Antibody variants against a Flavobacteriaceae TfoX domain

The starting design is an antibody Fv whose heavy and light chains sit across strands, loops and a helix of its target, a TfoX N-terminal domain-containing protein from Flavobacteriaceae.

Target: MKVTEGFLAYVLDQLAQWEGVYTQKMFGGVGLFYEGLMFGLVYNDSVALKVDLSNQSKYIAAGEAPITVFKTNTPLPSYYTVPGSVFENASDFVSWAKESYQIQVQKL

Starting design: VH: EVQLVQSGAEVKKPGASVKVSCKASGYTIIMNAYHWVRQAPGQGLEWIGGILPSLEKPIYRRKFQGRVTMTADTSTSTVYMELSSLRSEDTAVYYCARVHGFHLDYWGQGTLVTVSS VL: DVQVTQSPSSLSASVGDRVTITCRSSQSIDDPFDQYGLSWYLHKPGKAPQLLIYEVSNRASGVPDRFSGSGSGTDFTLTISSLQPEDFATYYCMQNHRLRITFGQGTKVEIK

Here is the predicted structure of the unmutated complex.
């Protein structure tokens, strides 16, 4: 299993103040969704959020990079791992997650 | 668990409009997007459009752009589709469906709209 | 601009037969998850469509294990391992790309 139940439960706890977040299993990982759009994912007990030029610089400044998935460690260029300091602070994590959701809304 | 209950059948004349409601029983609609899909007699399923309720943001299939309006009322957990300038080829069963992940997990019972002169 | 082509358009089969339906979709290459927006539905006259398989290969709750989905890239398959009387229906694949939906043309499975 690429995602442990305990880690997933923690991710959801950190997002709990954002009512309406739900998850969906995806090929060994878990997608994070709000209103029909995937804004993040969980894979190999790591959490990543959707990134584009509007929010990329703070991820890079924190030393984060595209999450890698599958046995081949394939990078997902538009999904960056979340800094631990952000992830551990629920208000900050929700704020960054909502930015990622808005990126997906803008592509509609 | 979740039920999508649609308004009743409608009979309309060409050129009229129809507004179909879809109520999510026992469930707030802010968690999901909702789509409208129809099936005309002898035809396959056809996507019309959808809505993101909290943003009140519709997405329409280009074929229906200009004739369709989709709205949501989060206080009553209801989404709506209004189709105007009706033609006989708009005769169909109209379904609402809930998006979960990338799929449509719950469907309304369908609303028959008959357009006849 | 996703296109979805389903085949065959109809087939005749007997109870107990293995049935295979294929779906080919096109996708944007800017998000590798777009290929997982493929799902399968069963539709009978007078009833709402019913979800069978989501995100390519996951069986929906309450769906019998004789139904399975597979595929990758642009080519996807629904398999019914042993057709039952209640399985005579029309089947649709569906592609979801950024909340824009395309259905396949449908495959009518009829009693032989």
């Amino acid at each position: 299993m690429k995602v442990t139940e305990g880690f997933l439960a923690y991710v959801l706890d950190q997002l709990a103040q954002w009512e309406g977040v739900y998850t969906q299993k995806m090929f060994g990982g878990v997608g994070l969704f709000y209103e029909g759009l995937m804004f993040g994912l969980v894979y190999n007990d790591s959490v990543a959020l959707k990134v584009d030029l509007s929010n990329q610089s703070k991820y890079i400044a924190a030393g984060e990079a595209p999450i890698t998935v599958f046995k081949t460690n394939t990078p997902l260029p538009s999904y960056y791992t979340v800094p631990g300091s952000v992830f551990e602070n629920a208000s900050d994590f929700v704020s960054w997650a909502k930015e990622s959701y808005q990126i997906q809304v803008q592509k509609l | 668990e979740v039920q999508l209950v649609q308004s009743g059948a409608e009979v309309k004349k060409p050129g009229a409009s129809v507004k179909v409601s879809c109520k999510a029983s026992g469930y707030t609609i802010i968690m999901n997007a909702y789509h409208w899909v129809r099936q005309a007699p002898g035809q396959g399923l056809e996507w019309i459009g959808g809505i993101l309720p909290s943003l009140e943001k519709p997405i329409y299939r280009r074929k229906f752009q200009g004739r369709v309006t989709m709205t949501a009322d989060t206080s009553t957990s209801t989404v709506y589709m209004e189709l105007s300038s009706l033609r006989s080829e708009d005769t169909a069963v109209y379904y609402c469906a809930r998006v979960h992940g990338f799929h449509l997990d719950y469907w309304g019972q369908g609303t028959l709209v008959t357009v006849s002169s | 601009d996703v296109q979805v082509t389903q085949s065959p358009s109809s087939l005749s089969a007997s109870v107990g037969d293995r049935v295979t339906i294929t779906c080919r979709s096109s996708q944007s290459i800017d998000d590798p998850f777009d290929q997982y927006g493929l799902s399968w539905y069963l539709h009978k006259p007078g009833k709402a469509p019913q979800l069978l398989i989501y995100e390519v290969s996951n069986r929906a709750s309450g769906v019998p294990d004789r139904f399975s989905g597979s595929g990758s890239g642009t080519d996807f398959t629904l398999t019914i391992s042993s057709l039952q009387p209640e399985d005579f229906a029309t089947y649709y694949c569906m592609q979801n790309h950024r909340l824009r939906i395309t259905f396949g043309q449908g495959t009518k499975v009829e009693i032989k």

All structures and effects on binding here are a model's predictions, plausible perhaps, but never measured. Binder residues are marked heavy or light and numbered sequentially along each chain.

Heavy CDR3 lies against target strand residues Tyr22, Met26 and Phe33, while heavy CDR1 and CDR2 meet target Glu35. Light CDR1 covers a hydrophobic patch around target Phe27, and light CDR3 reaches target Lys107 and Leu108. Each candidate is made from, and compared with, the best design so far, called the template.

Problem: What does heavy p.Gly101Val, in CDR3, do?

Solution: It is predicted to impair binding severely. Valine keeps the backbone hydrogen bond to target Tyr22 and adds contact with target Gln24 and Phe33, but heavy Phe102 loses target Met38 and light Tyr54 loses target Gln24. The added bulk seems to displace its neighbours.

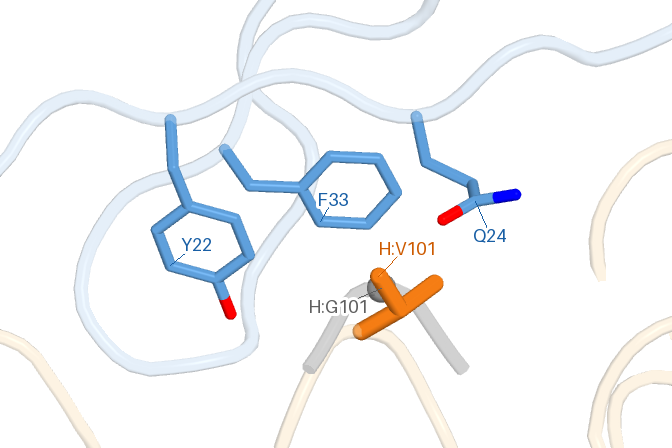
Heavy p.Gly101Val, with the old residue gray, the new one orange, and target Tyr22, Gln24 and Phe33 blue. Throughout, dashed lines are the polar contacts of just the one model drawn; some don't hold up in repeat predictions, and the text doesn't count them.

Problem: How does heavy p.Gly101Pro/p.Phe102Arg fare together with light p.Arg98Tyr, changing both CDR3 loops?

Solution: The combination is predicted to be very harmful. In the template these positions touch target Tyr22, the hydrophobic Met26, Phe33 and Met38, and Lys107, respectively. The candidate cannot be placed reliably, and no single mutation can be blamed.

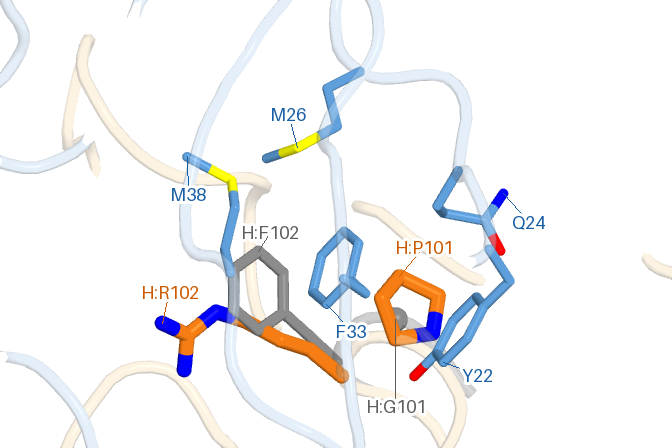
Heavy p.Gly101Pro/p.Phe102Arg laid onto the template's pose, near target Tyr22, Met26 and Phe33.

Problem: What follows from heavy p.His100Gln, in CDR3?

Solution: The swap is predicted to be harmless. Glutamine rests on target Tyr22 as histidine does, and its extra hydrogen bond to the target Thr23 backbone brings no evident advantage. The template stays.

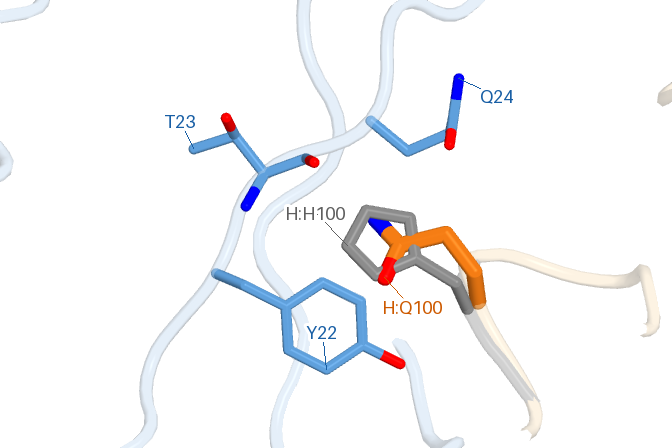
Heavy p.His100Gln beside target Tyr22, Thr23 and Gln24.

Problem: And heavy p.Gly101Arg?

Solution: Predicted binding is greatly impaired. Glycine's backbone bonds to target Tyr22, whereas arginine yields no dependable arrangement of the complex. A long, charged side chain may not fit against this strand.

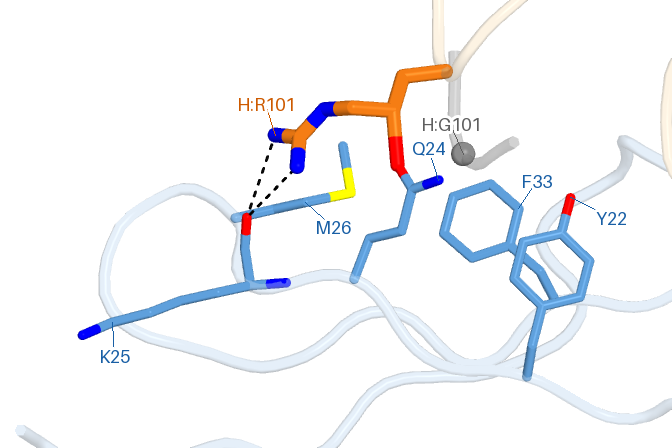
Heavy p.Gly101Arg among target Tyr22, Gln24, Met26 and Phe33.

Problem: Does heavy p.Ile30Ser, in CDR1, matter?

Solution: Predicted binding is essentially unchanged, and isoleucine stays. Both residues only graze target Tyr34 and Glu35, which probably explains the indifference to size and polarity.

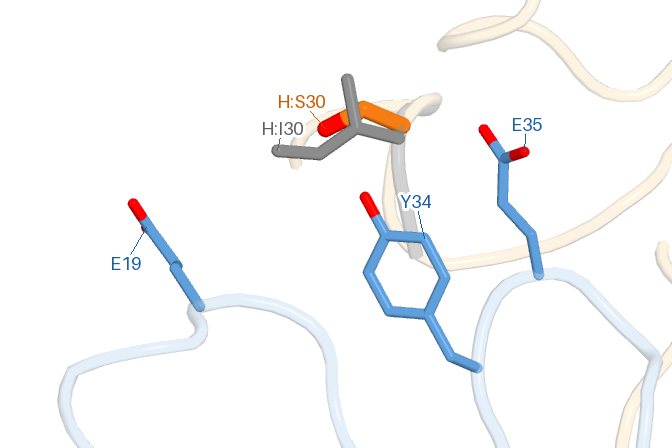
Heavy p.Ile30Ser near target Glu19, Tyr34 and Glu35.

Problem: What comes of heavy p.Asn32Glu/p.Val99Asn, in CDR1 and CDR3, with light p.Arg98Leu?

Solution: Together they are predicted to improve binding, and this candidate becomes the template. Heavy Glu32 lies against target Tyr22 and hydrogen-bonds to it, where asparagine hardly reached. Heavy Asn99, like valine, only skims target Tyr22 and Gly36. Light Leu98 keeps the contact with target Lys107 without placing a positive charge beside it.

Elsewhere, light Asp34 gains salt bridges to target Lys50 and Lys107 as light Asp31 loses its own, and light Phe33 reaches target Phe70. Heavy Leu55 and Lys57 give up target Tyr101 and Val105, respectively. Closer packing and less repulsion are both plausible causes, but the mutations cannot be credited separately.

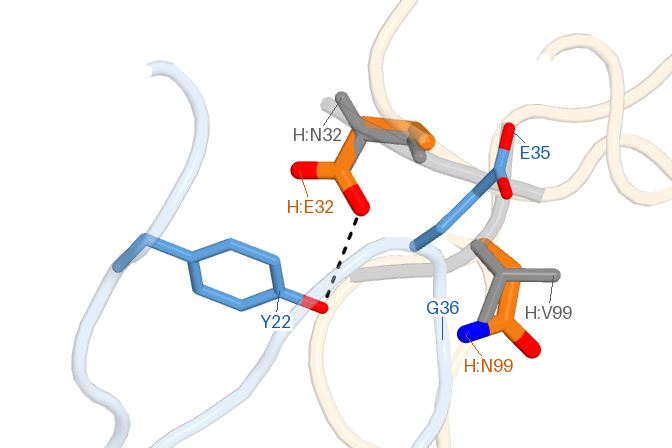
Heavy p.Asn32Glu/p.Val99Asn with target Tyr22, Glu35 and Gly36.

Problem: On this template, how does heavy p.Gly101Phe do?

Solution: It is predicted to be strongly harmful. With a ring replacing the glycine that bonds to target Tyr22, the model finds no convincing docking, again suggesting too little room.

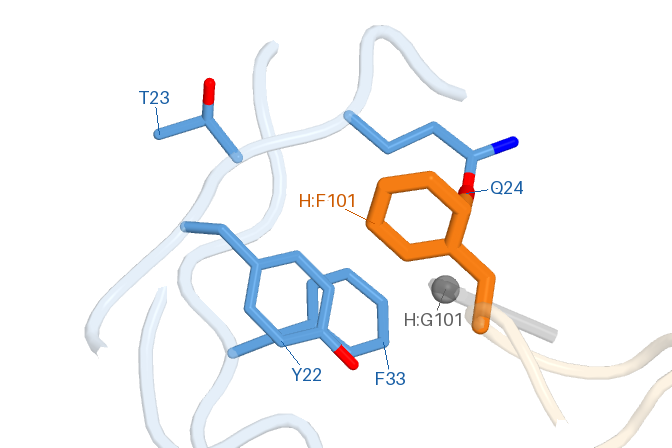
Heavy p.Gly101Phe beside target Tyr22, Gln24 and Phe33.

Problem: What happens when heavy p.Glu32Arg reverses a charge in CDR1?

Solution: The mutation is predicted to be helpful and enters the template. Arginine gives up the hydrogen bond to target Tyr22 but still leans on that residue. Heavy His103 and light Glu55 gain hydrogen bonds to target Gln24, while light Phe33 leaves target Phe70. Aromatic rings often suit a neighbouring cation, though the benefit could also come from the new bonds.

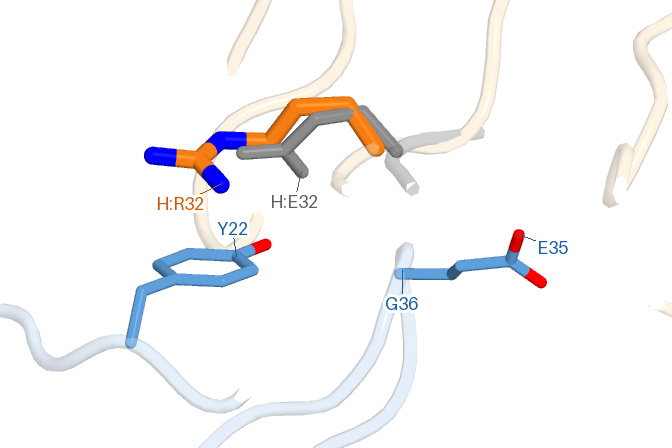
Heavy p.Glu32Arg near target Tyr22, Glu35 and Gly36.

Problem: What is the effect of heavy p.Lys57Gly, in CDR2?

Solution: A large impairment of binding is predicted. Lysine lies against target Leu108, and with glycine the whole placement becomes uncertain. That contact alone hardly explains so much; a more flexible loop may contribute.

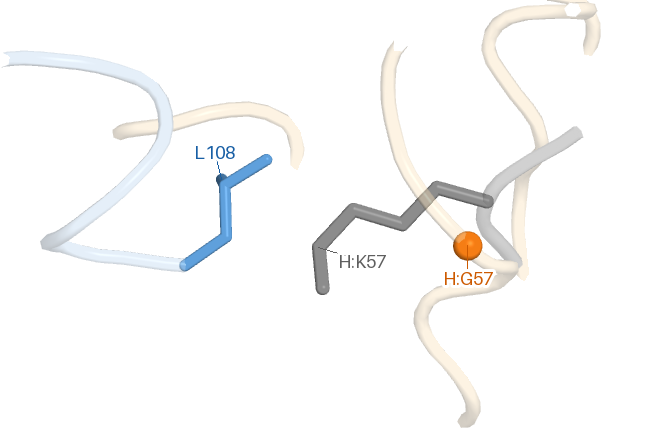
Heavy p.Lys57Gly laid onto the template's pose, beside target Leu108.

Problem: How does an acidic residue fare in heavy p.Gly101Glu?

Solution: This is predicted to be very harmful. Glutamate touches target Gln24 and Phe33, but the backbone bond to target Tyr22 disappears. So do the bonds from heavy His103 and light Glu55 to target Gln24, and light Phe33's contact with target Leu41. Crowding is again a likely cause.

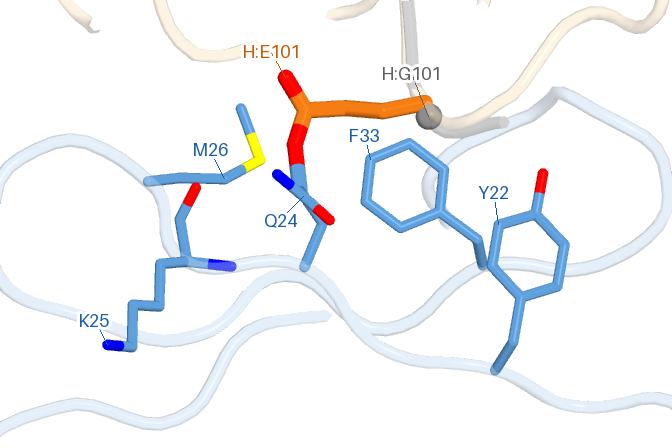
Heavy p.Gly101Glu among target Tyr22, Gln24, Lys25 and Phe33.

Problem: What about light p.Asp34Asn, in CDR1?

Solution: It is predicted to be harmless, with no gain, so aspartate stays. The salt bridge to target Lys50 gives way to glancing contact with target Lys50 and Lys107, suggesting that the charge pair contributes little.

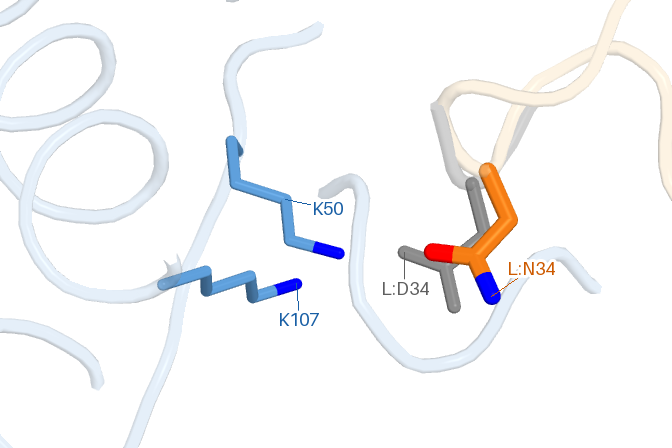
Light p.Asp34Asn with target Lys50 and Lys107.

Problem: Where does heavy p.Gly101Asn lead?

Solution: Binding is predicted to be badly impaired. Asparagine hydrogen-bonds to target Gln24 and touches target Phe33, but loses the backbone bond to target Tyr22. Heavy Phe102 leaves target Met26, and heavy His103 and light Tyr54 lose their hold on target Gln24. Even a modest polar side chain appears to be too much.

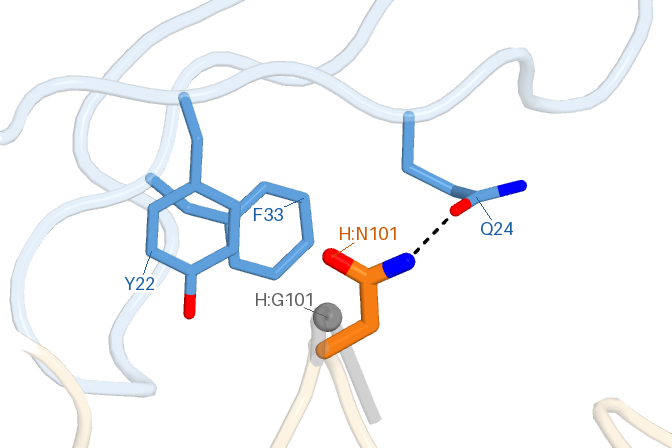
Heavy p.Gly101Asn beside target Tyr22, Gln24 and Phe33.

Problem: Does light p.Val56Glu, in CDR2, make a difference?

Solution: The prediction is neutral, and the template stands. Neither residue holds a lasting contact with the target. Heavy His100 replaces heavy His103 and light Glu55 in bonding to target Gln24, apparently an even trade.

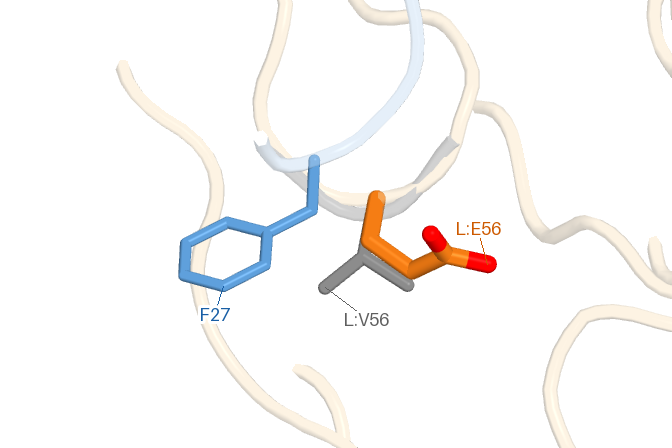
Light p.Val56Glu with target Phe27.

Problem: What results from heavy p.Leu52Arg, in CDR2?

Solution: It is predicted to impair binding. Arginine forms a salt bridge with target Glu35 and a hydrogen bond with target Tyr101, and heavy His103 settles against target Gln24. However, leucine's contact with target Leu108 goes, while heavy Leu55 and Lys57 lose target Val105 and Leu108. The polar gains seem not to repay the lost hydrophobic packing.

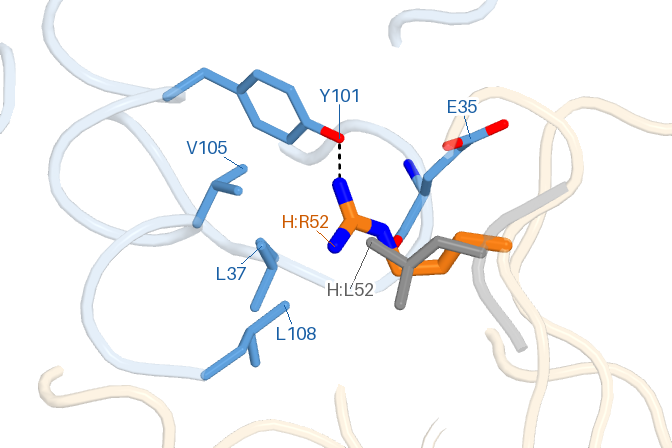
Heavy p.Leu52Arg among target Glu35, Tyr101, Val105 and Leu108.

Problem: How does heavy p.Met31Gly, in CDR1, turn out?

Solution: It is predicted to improve binding and is carried forward. Methionine's contact with target Gly20 is exchanged for a hydrogen bond between the backbones of glycine and target Glu35. Heavy Ile30 and Ala33 now reach target Glu19 and Glu35, although heavy Lys57 leaves target Leu108. Removing the side chain may let the loop sit closer.

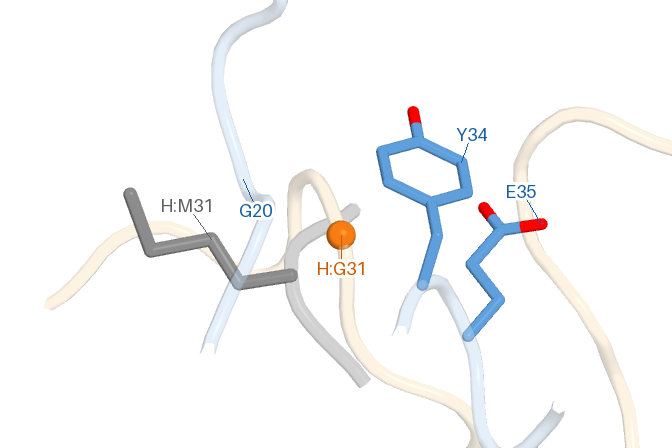
Heavy p.Met31Gly near target Gly20, Tyr34 and Glu35.

Problem: What does light p.Leu99Ile, in CDR3, bring?

Solution: The exchange is predicted to be harmless but no better, so leucine remains. Both isomers cover target Gly36, Leu37 and Leu108. New hydrogen bonds from heavy Asn99 to target Tyr22 and the target Gly36 backbone make no apparent difference.

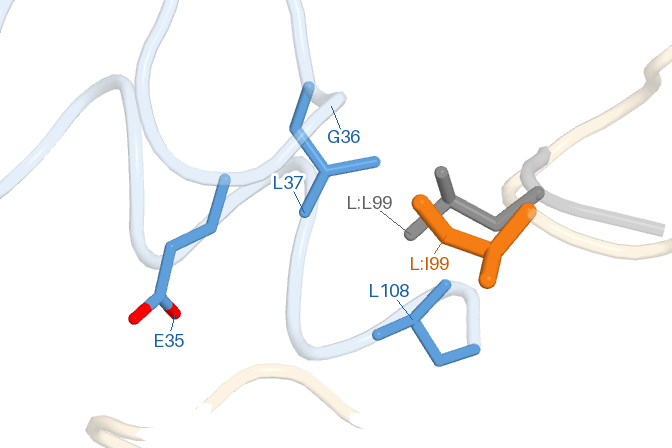
Light p.Leu99Ile beside target Gly36, Leu37 and Leu108.

Problem: And light p.Tyr54Phe, in the framework?

Solution: Predicted binding holds about level, and tyrosine stays. Either ring rests on target Gln24, which heavy His103 now also leans against, so the hydroxyl looks dispensable.

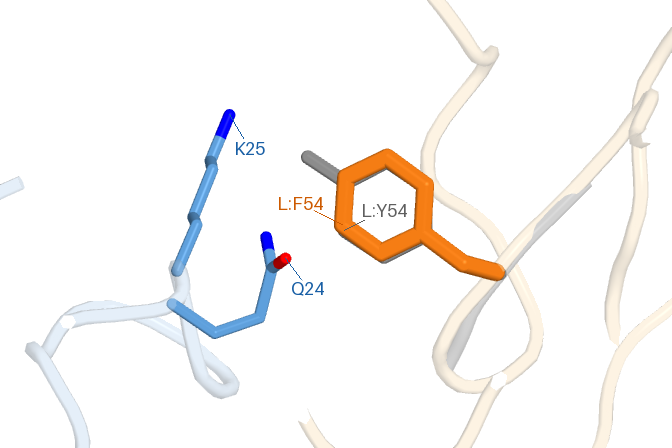
Light p.Tyr54Phe with target Gln24 and Lys25.

The best design carries heavy p.Met31Gly/p.Asn32Arg/p.Val99Asn and light p.Arg98Leu. It is predicted to bind far better than the start, with a confidently modelled interface.

Final design: VH: EVQLVQSGAEVKKPGASVKVSCKASGYTIIGRAYHWVRQAPGQGLEWIGGILPSLEKPIYRRKFQGRVTMTADTSTSTVYMELSSLRSEDTAVYYCARNHGFHLDYWGQGTLVTVSS VL: DVQVTQSPSSLSASVGDRVTITCRSSQSIDDPFDQYGLSWYLHKPGKAPQLLIYEVSNRASGVPDRFSGSGSGTDFTLTISSLQPEDFATYYCMQNHLLRITFGQGTKVEIK

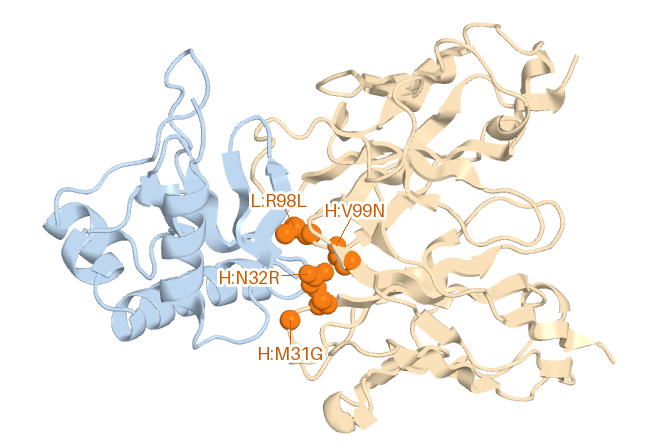
The whole final complex, with the target pale blue, the binder pale orange and side chains that differ from the start as orange spheres.

What, then, does this target want? Along its strands, the predictions favor glycine at heavy 101, bonded through its backbone to target Tyr22, with arginine at heavy 32 against the same tyrosine. Beside them, the best design sets heavy Phe102 on target Met26 and Phe33 and offers hydrogen bonds to target Gln24. At target Glu35, the predictions favor close backbone contact from glycine at heavy 31.

Around target Lys107 and Leu108, they favor aliphatic side chains: leucine at heavy 52, leucine or isoleucine at light 99, and perhaps leucine at light 98, which is never tested alone. They tolerate the substitutions tried at heavy 30 and 100 and at light 34, 54 and 56. They argue against adding a side chain at heavy 101, placing glycine at heavy 57, or trading hydrophobic packing for a salt bridge at heavy 52.